An asparagine, second from the end of the target's chain, sat amid the side chains of a nanobody's CDR3 loop and hydrogen-bonded to the loop's backbone. The target was the sublancin immunity protein SunI-like PH domain-containing protein from Bacillales. All structures and effects described here were computed rather than measured, and real binding may differ.

Target sequence: MFTPSISVRKINDNLIIKWQLSHFTVPLEDILEVTEDDTYGGKEANAIRIGPPYGTTDRIFIKTTNKNYLLFTSNAPAILNEINS

Starting nanobody: EVQLVESGGGLVKPGGSLRLSCAASGFTKYIRLMAWFRQAPGKEREFVSAITRDGDTEYADSVKGRFTISRDNAKNSLYLQMNSLRAEDTAVYYCAAILFYIGPFSSEGQYVTWGQGTLVTVSS

Here is the predicted structure of the unmutated complex.
């Protein structure tokens, strides 16, 4: 089963999130919260959902002043390290 | 990337005072949480105090009422005012930072940026 991972990078003052053909640019100053979600499908109904909810174990919620994002991944530590490094 | 440099450590007598500083450089305007940890010889590193960009603070029980944490966001600096020092406060003090904290302020493992430490010795 192929499950491509979410790519997260910080470039300039932006968080760049890519998965498959999707590409999101999130200004770092807009980010209000970064939290882990321990529910299977995520509890934030209005968030932009990135990554496959089936076959992954971890959920990262990014709240911003504009749009919210819910990342489905099996490697939350790597994503959190990139966000915080 | 963020870099942290501590200063202000030294030798002080019990009951004395000392002020530690931590200068942050690099990618500093997004640092939402900074903290002090300390490690005494032969012991595990322990949480001392933390402060958010908005000024919310937390202190270990052992230092409440004696230590005051502060930060100057314009100067990208963190401070620890240590009063009523005791022999048990002898340790290397470390500054730590994280852009977007994900757990309790005292959780050592979430901090991704650390200084090299400054030694505080409290002795007669």
């Amino acid at each position: 089963m192929f499950t491509p991972s979410i790519s997260v990078r910080k470039i300039n003052d932006n968080l760049i999130i890519k998965w498959q053909l999707s590409h999101f640019t999130v200004p770092l100053e807009d980010i209000l919260e970064v939290t882990e979600d321990d529910t299977y499908g995520g509890k934030e109904a209005n968030a932009i959902r990135i990554g496959p909810p089936y076959g992954t174990t971890d959920r990262i919620f990014i709240k911003t002043t504009n749009k919210n994002y819910l990342l489905f991944t099996s490697n939350a530590p790597a994503i959190l390290n990139e966000i915080n490094s | 990337e963020v870099q942290l440099v501590e200063s202000g450590g030294g030798l002080v007598k019990p009951g004395g005072s000392l002020r530690l500083s931590c200068a942050a450089s690099g990618f500093t305007k997004y640092i939402r949480l900074m903290a002090w940890f300390r490690q005494a010889p032969g012991k595990e590193r322990e949480f001392v105090s933390a402060i958010t960009r908005d000024g919310d603070t937390e202190y270990a029980d052992s230092v409440k009422g004696r230590f005051t944490i502060s930060r100057d966001n314009a100067k990208n600096s963190l401070y620890l005012q240590m009063n009523s020092l005791r022999a048990e406060d002898t340790a290397v003090y470390y500054c730590a930072a994280i852009l977007f904290y994900i757990g309790p302020f005292s959780s050592e493992g979430q901090y991704v940026t650390w200084g090299q430490g400054t030694l505080v010795t409290v002795s007669s």

Numbering runs sequentially along each chain, not by an antibody scheme, which makes that asparagine N84. Nearby, the target offered a hydrophobic patch (L28, I31, V34 and I83) and the charged residues K10, D13 and E29. Each variant carried one nanobody mutation and was compared with the template, meaning the best design so far.

Predicted affinity following F100Y turned out far lower. In the template, F100 of CDR3 rested on the hydrophobic patch while its backbone hydrogen-bonded to the target's N84. Tyrosine adds only a hydroxyl, which may have been costly to bury there, but the variant could not be placed reliably enough to tell.

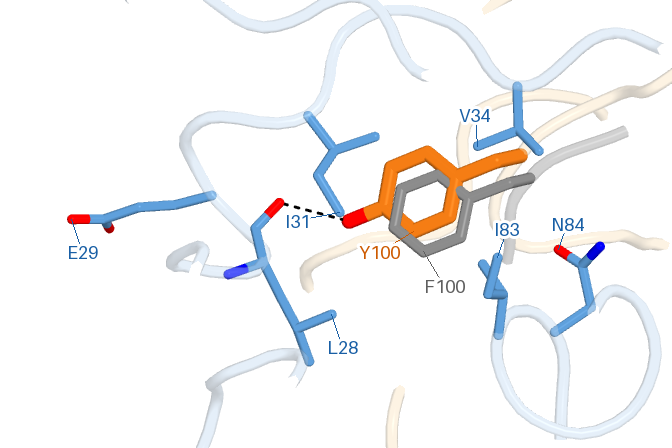
F100Y beside target L28, I31, V34, I83 and N84, with the old side chain gray, the new one orange and target residues blue. In every panel, a dashed line is a polar contact in that particular model; the description keeps to bonds found in a majority of the models.

Carrying I102V, the nanobody was expected to bind about as well as the template, which stayed in place. This CDR3 isoleucine touched the target's V34 and L80, while the shorter valine reached only V34. The L80 contact apparently added little.

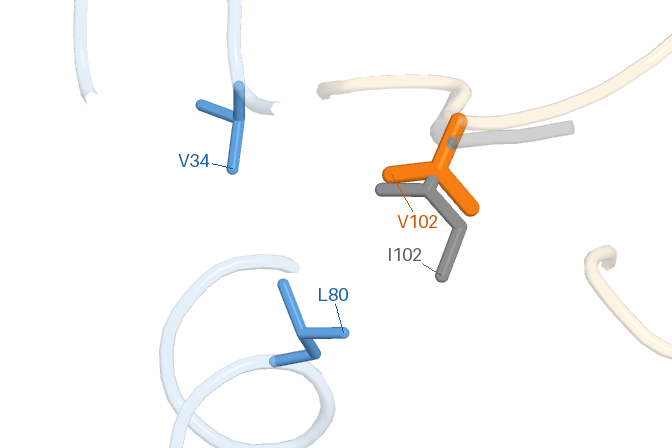
I102V with target V34 and L80.

After L99Y, the nanobody showed a large loss in predicted affinity. L99, also in CDR3, had lain against the target's N84 and hydrogen-bonded to it through the backbone. An aromatic ring may have been too bulky here, though no dependable complex emerged to support that reading.

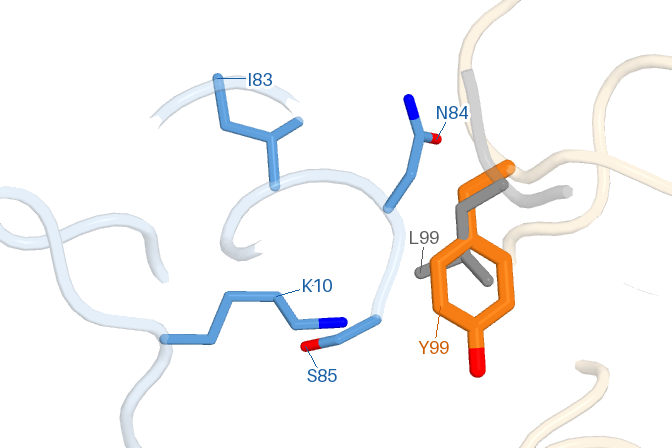
L99Y with target K10, I83, N84 and S85.

As for the Y30H variant, it was modelled to bind better and became the template. In CDR1, the tyrosine had hydrogen-bonded to the target's D13 and leaned on D13, L28 and E29. Histidine kept the hydrogen bond and the packing with L28 and E29. With no contact gained, the cause was unclear, but a smaller polar ring may have suited these acidic neighbours.

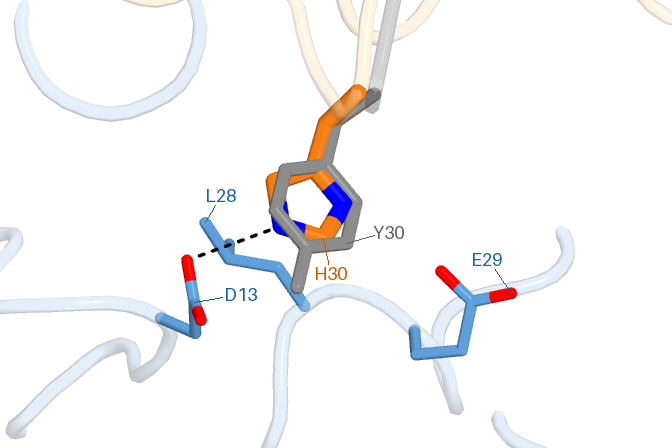
Y30H with target D13, L28 and E29.

By prediction, R32K made binding much weaker. The CDR1 arginine had donated hydrogen bonds to the target's backbone at L28 and I31, whereas lysine only grazed I31. Both are positive, so what mattered was probably arginine's broad guanidinium group, which can bridge separate carbonyls.

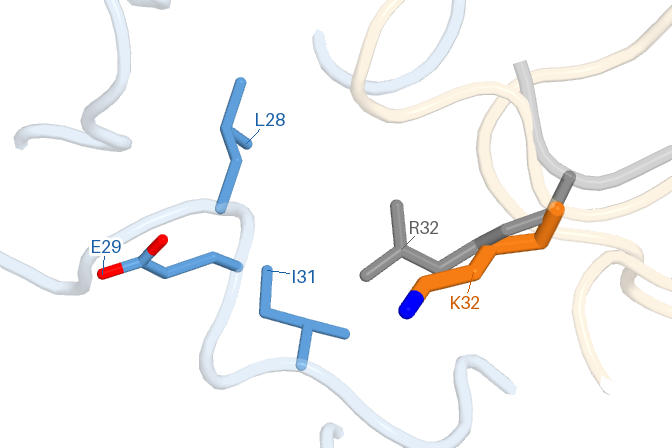
R32K with target L28, E29 and I31.

With F100Y, now on the template containing H30, computed binding was far looser. Phenylalanine had covered the same hydrophobic patch as before, and tyrosine again left the binding geometry uncertain. The change in CDR1 had evidently made the hydroxyl no more welcome.

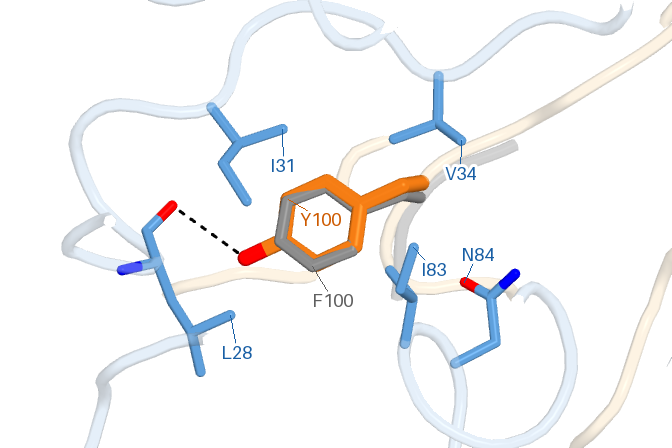
F100Y with target L28, I31, V34, I83 and N84.

Predicted affinity following F27M came out higher, and the mutation was carried forward. The CDR1 phenylalanine had touched the target's K10 and L28, and methionine kept only K10. Elsewhere, the nanobody's H30 settled against target D13, while its I102 drew away from target V34 and L80. A flexible side chain may have let CDR1 seat better, although the contacts alone did not explain the gain.

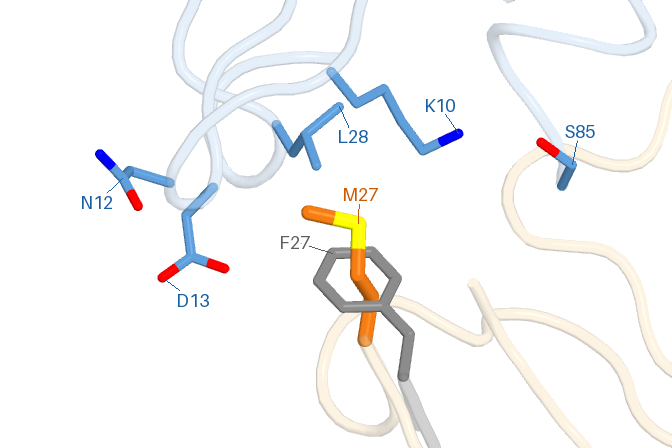
F27M with target K10, N12, D13, L28 and S85.

Carrying F100V, the nanobody was predicted to be a far weaker binder than the template, with no trustworthy bound arrangement. Valine is hydrophobic too, but it was probably too short to span the target's L28, I31, V34 and I83 as the ring had.

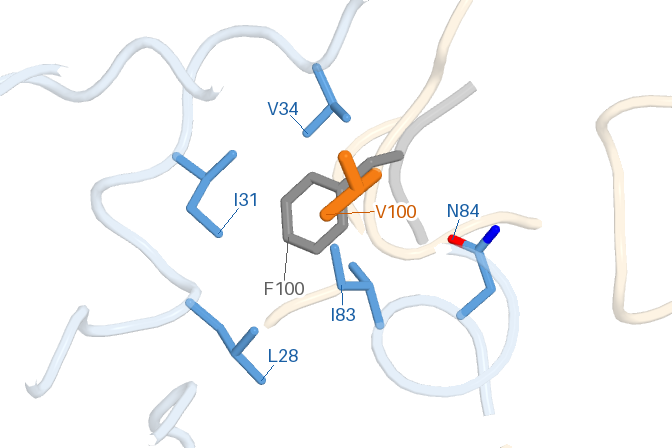
F100V with target L28, I31, V34, I83 and N84.

After I102T, the nanobody showed a gain in computed affinity, so T102 joined M27 and H30 in the template. The isoleucine had by then only brushed the target's V34, and threonine rested on the target's T35 instead. A small polar residue plausibly suited this edge of the site. The gain came even though the nanobody's L99 lost its backbone hydrogen bond to target N84.

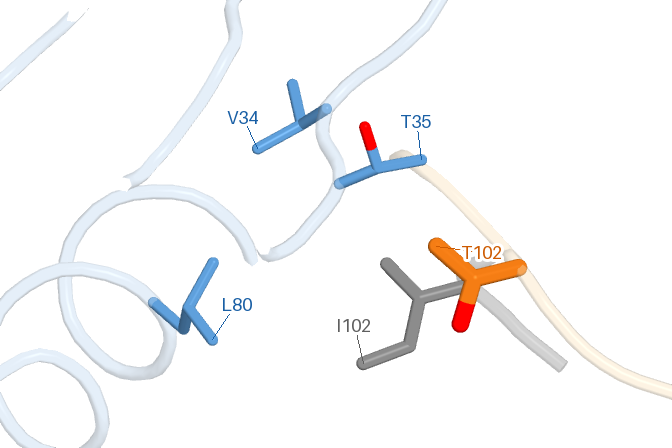
I102T with target V34, T35 and L80.

The story with V112I was that it bound worse in the prediction. At this CDR3 position, valine and isoleucine both lay against the target's N84 and S85. The differences appeared elsewhere, as the nanobody's M27 picked up target L28 and its T102 left target T35. The extra carbon may have nudged the loops into a poorer fit.

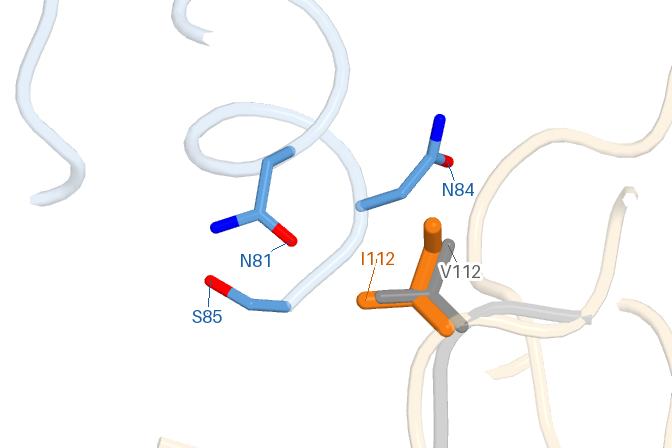
V112I with target N81, N84 and S85.

As modelled, L99T made binding much weaker. In this template the leucine touched both K10 and N84 of the target. Threonine reached only N84, and the neighbouring F100 stopped packing against that asparagine. Leucine's length seemed to help hold this stretch of CDR3 in position.

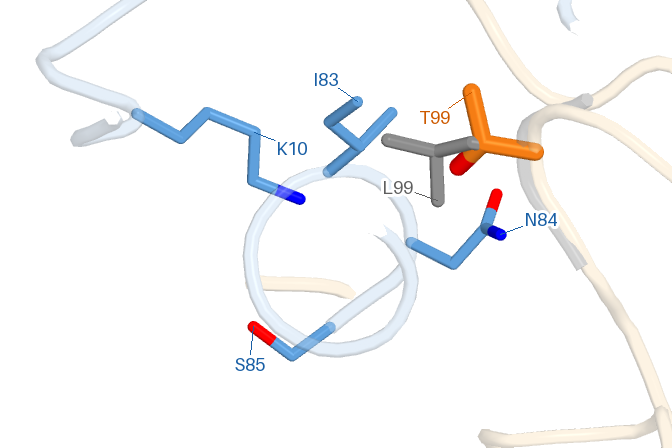
L99T with target K10, I83, N84 and S85.

With L99D, the nanobody was expected to hold the target far more loosely. Aspartate traded leucine's packing on target K10 and N84 for a salt bridge to K10. Meanwhile the nanobody's M27, H30 and F100 lost their packing against target K10, D13 and N84, respectively. The charge pair apparently could not repay the lost fit.

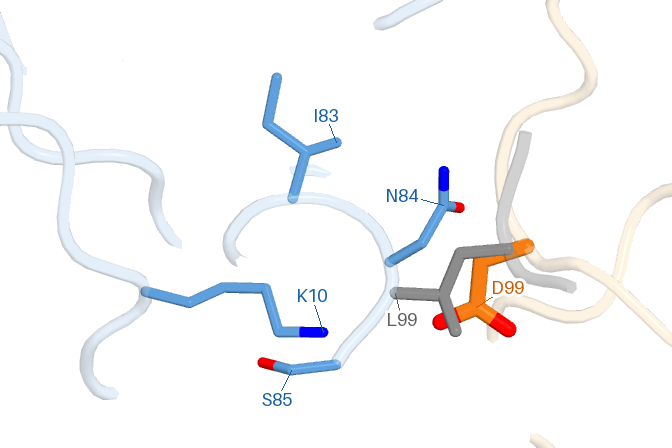
L99D with target K10, I83, N84 and S85.

Computed affinity following I98S turned out far lower. The CDR3 isoleucine had pressed against the target's N84, and the serine variant could not be positioned with any certainty. Nonpolar bulk may have supported both that contact and the shape of the loop.

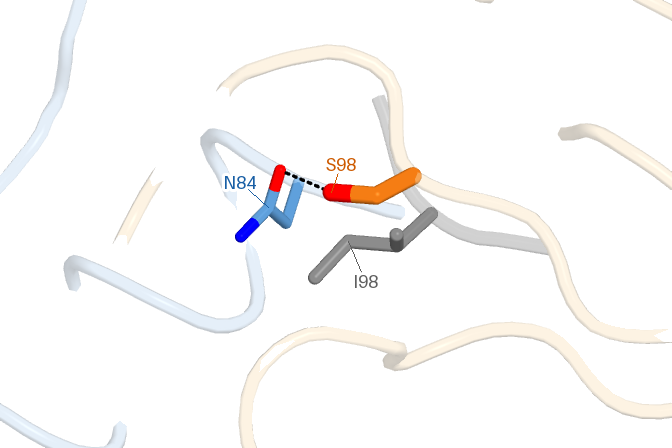
I98S with target N84.

Carrying H30D, the nanobody was a much weaker binder in the prediction. The template's histidine hydrogen-bonded to both D13 and E29 of the target. Aspartate kept only the packing on target L28 and put a negative charge near D13, so repulsion was a likely cause. Among other shifts, the salt bridge from R53 in CDR2 to target E29 disappeared.

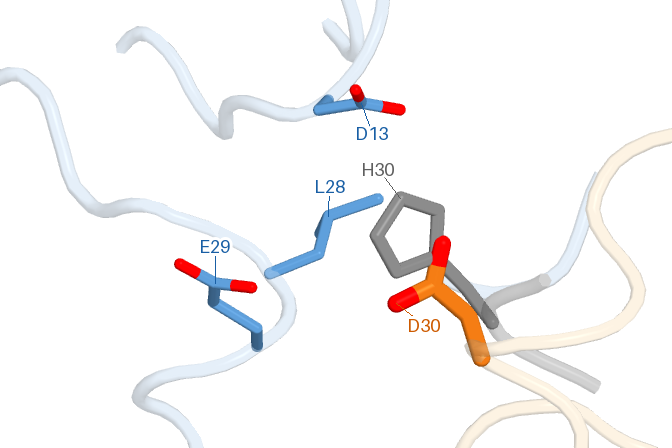
H30D with target D13, L28 and E29.

After H30Y, which restored the starting residue, the nanobody showed a large loss in modelled affinity. Tyrosine still lay against target D13, L28 and E29, but without histidine's hydrogen bonds. The salt bridges from the nanobody's K29 to D13 and from its R53 to E29 also broke. Tyrosine had hydrogen-bonded to D13 in the starting design, so its fit seemed to depend on the surrounding mutations.

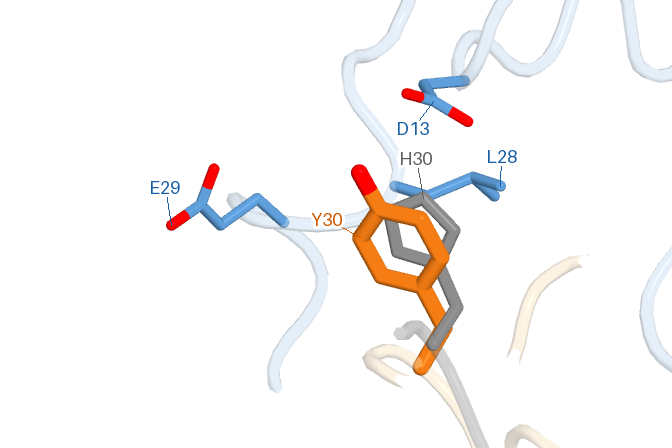
H30Y with target D13, L28 and E29.

As for the F100N variant, it was predicted to bind far worse and gave no credible bound structure. The phenylalanine had covered the target's hydrophobic patch and N84. A small polar amide presumably offered that patch little in place of the ring.

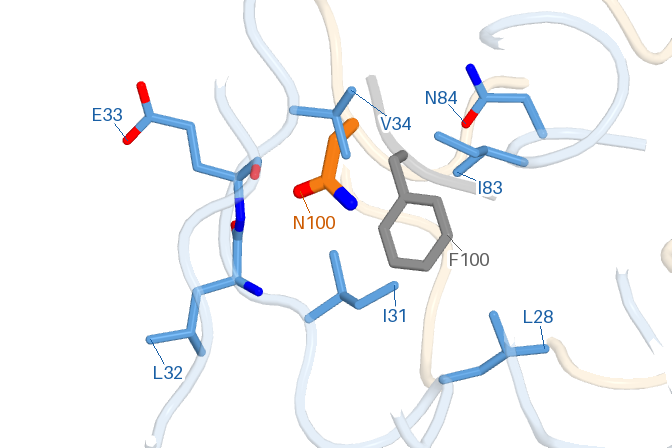
F100N with target L28, I31, V34, I83 and N84.

The best design in the series combined F27M, Y30H and I102T. Its predicted binding was far better than that of the starting nanobody, and its interface was modelled with moderate confidence.

Final nanobody: EVQLVESGGGLVKPGGSLRLSCAASGMTKHIRLMAWFRQAPGKEREFVSAITRDGDTEYADSVKGRFTISRDNAKNSLYLQMNSLRAEDTAVYYCAAILFYTGPFSSEGQYVTWGQGTLVTVSS

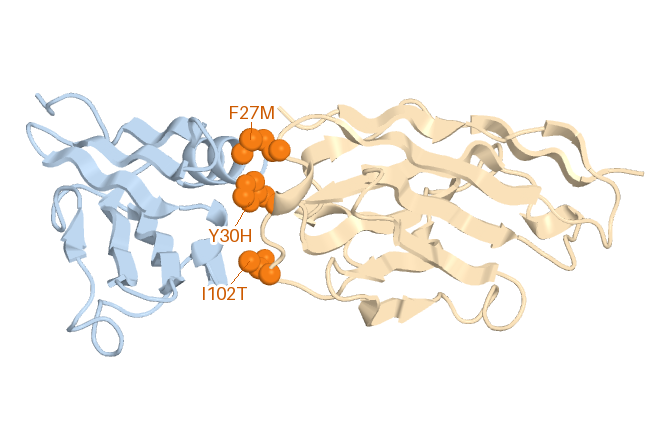
The whole final complex, with the target pale blue, the nanobody pale orange and the side chains that differ from the start as orange spheres.

For this target, the predictions favored phenylalanine at binder position 100 over the hydrophobic patch, with the aliphatic I98 and L99 gathered around the target's N84. In CDR1 they favored arginine at 32 to grip the target's backbone, histidine at 30 to hydrogen-bond with target D13 and E29, and methionine over phenylalanine at 27, beside target K10. The binder's K29 and R53 paired with the same acidic residues, though neither was mutated. At the margins, threonine was preferred to isoleucine at 102, and valine to isoleucine at 112.

The predictions argued against adding a hydroxyl to the ring at 100 or removing that ring, against serine at 98, and against tyrosine or short polar residues at 99. They also disfavored aspartate or tyrosine at 30. Charge was a poor guide on its own: lysine at 32 kept a positive charge and aspartate at 99 gained a salt bridge, yet both were expected to bind far more weakly than the residues they replaced.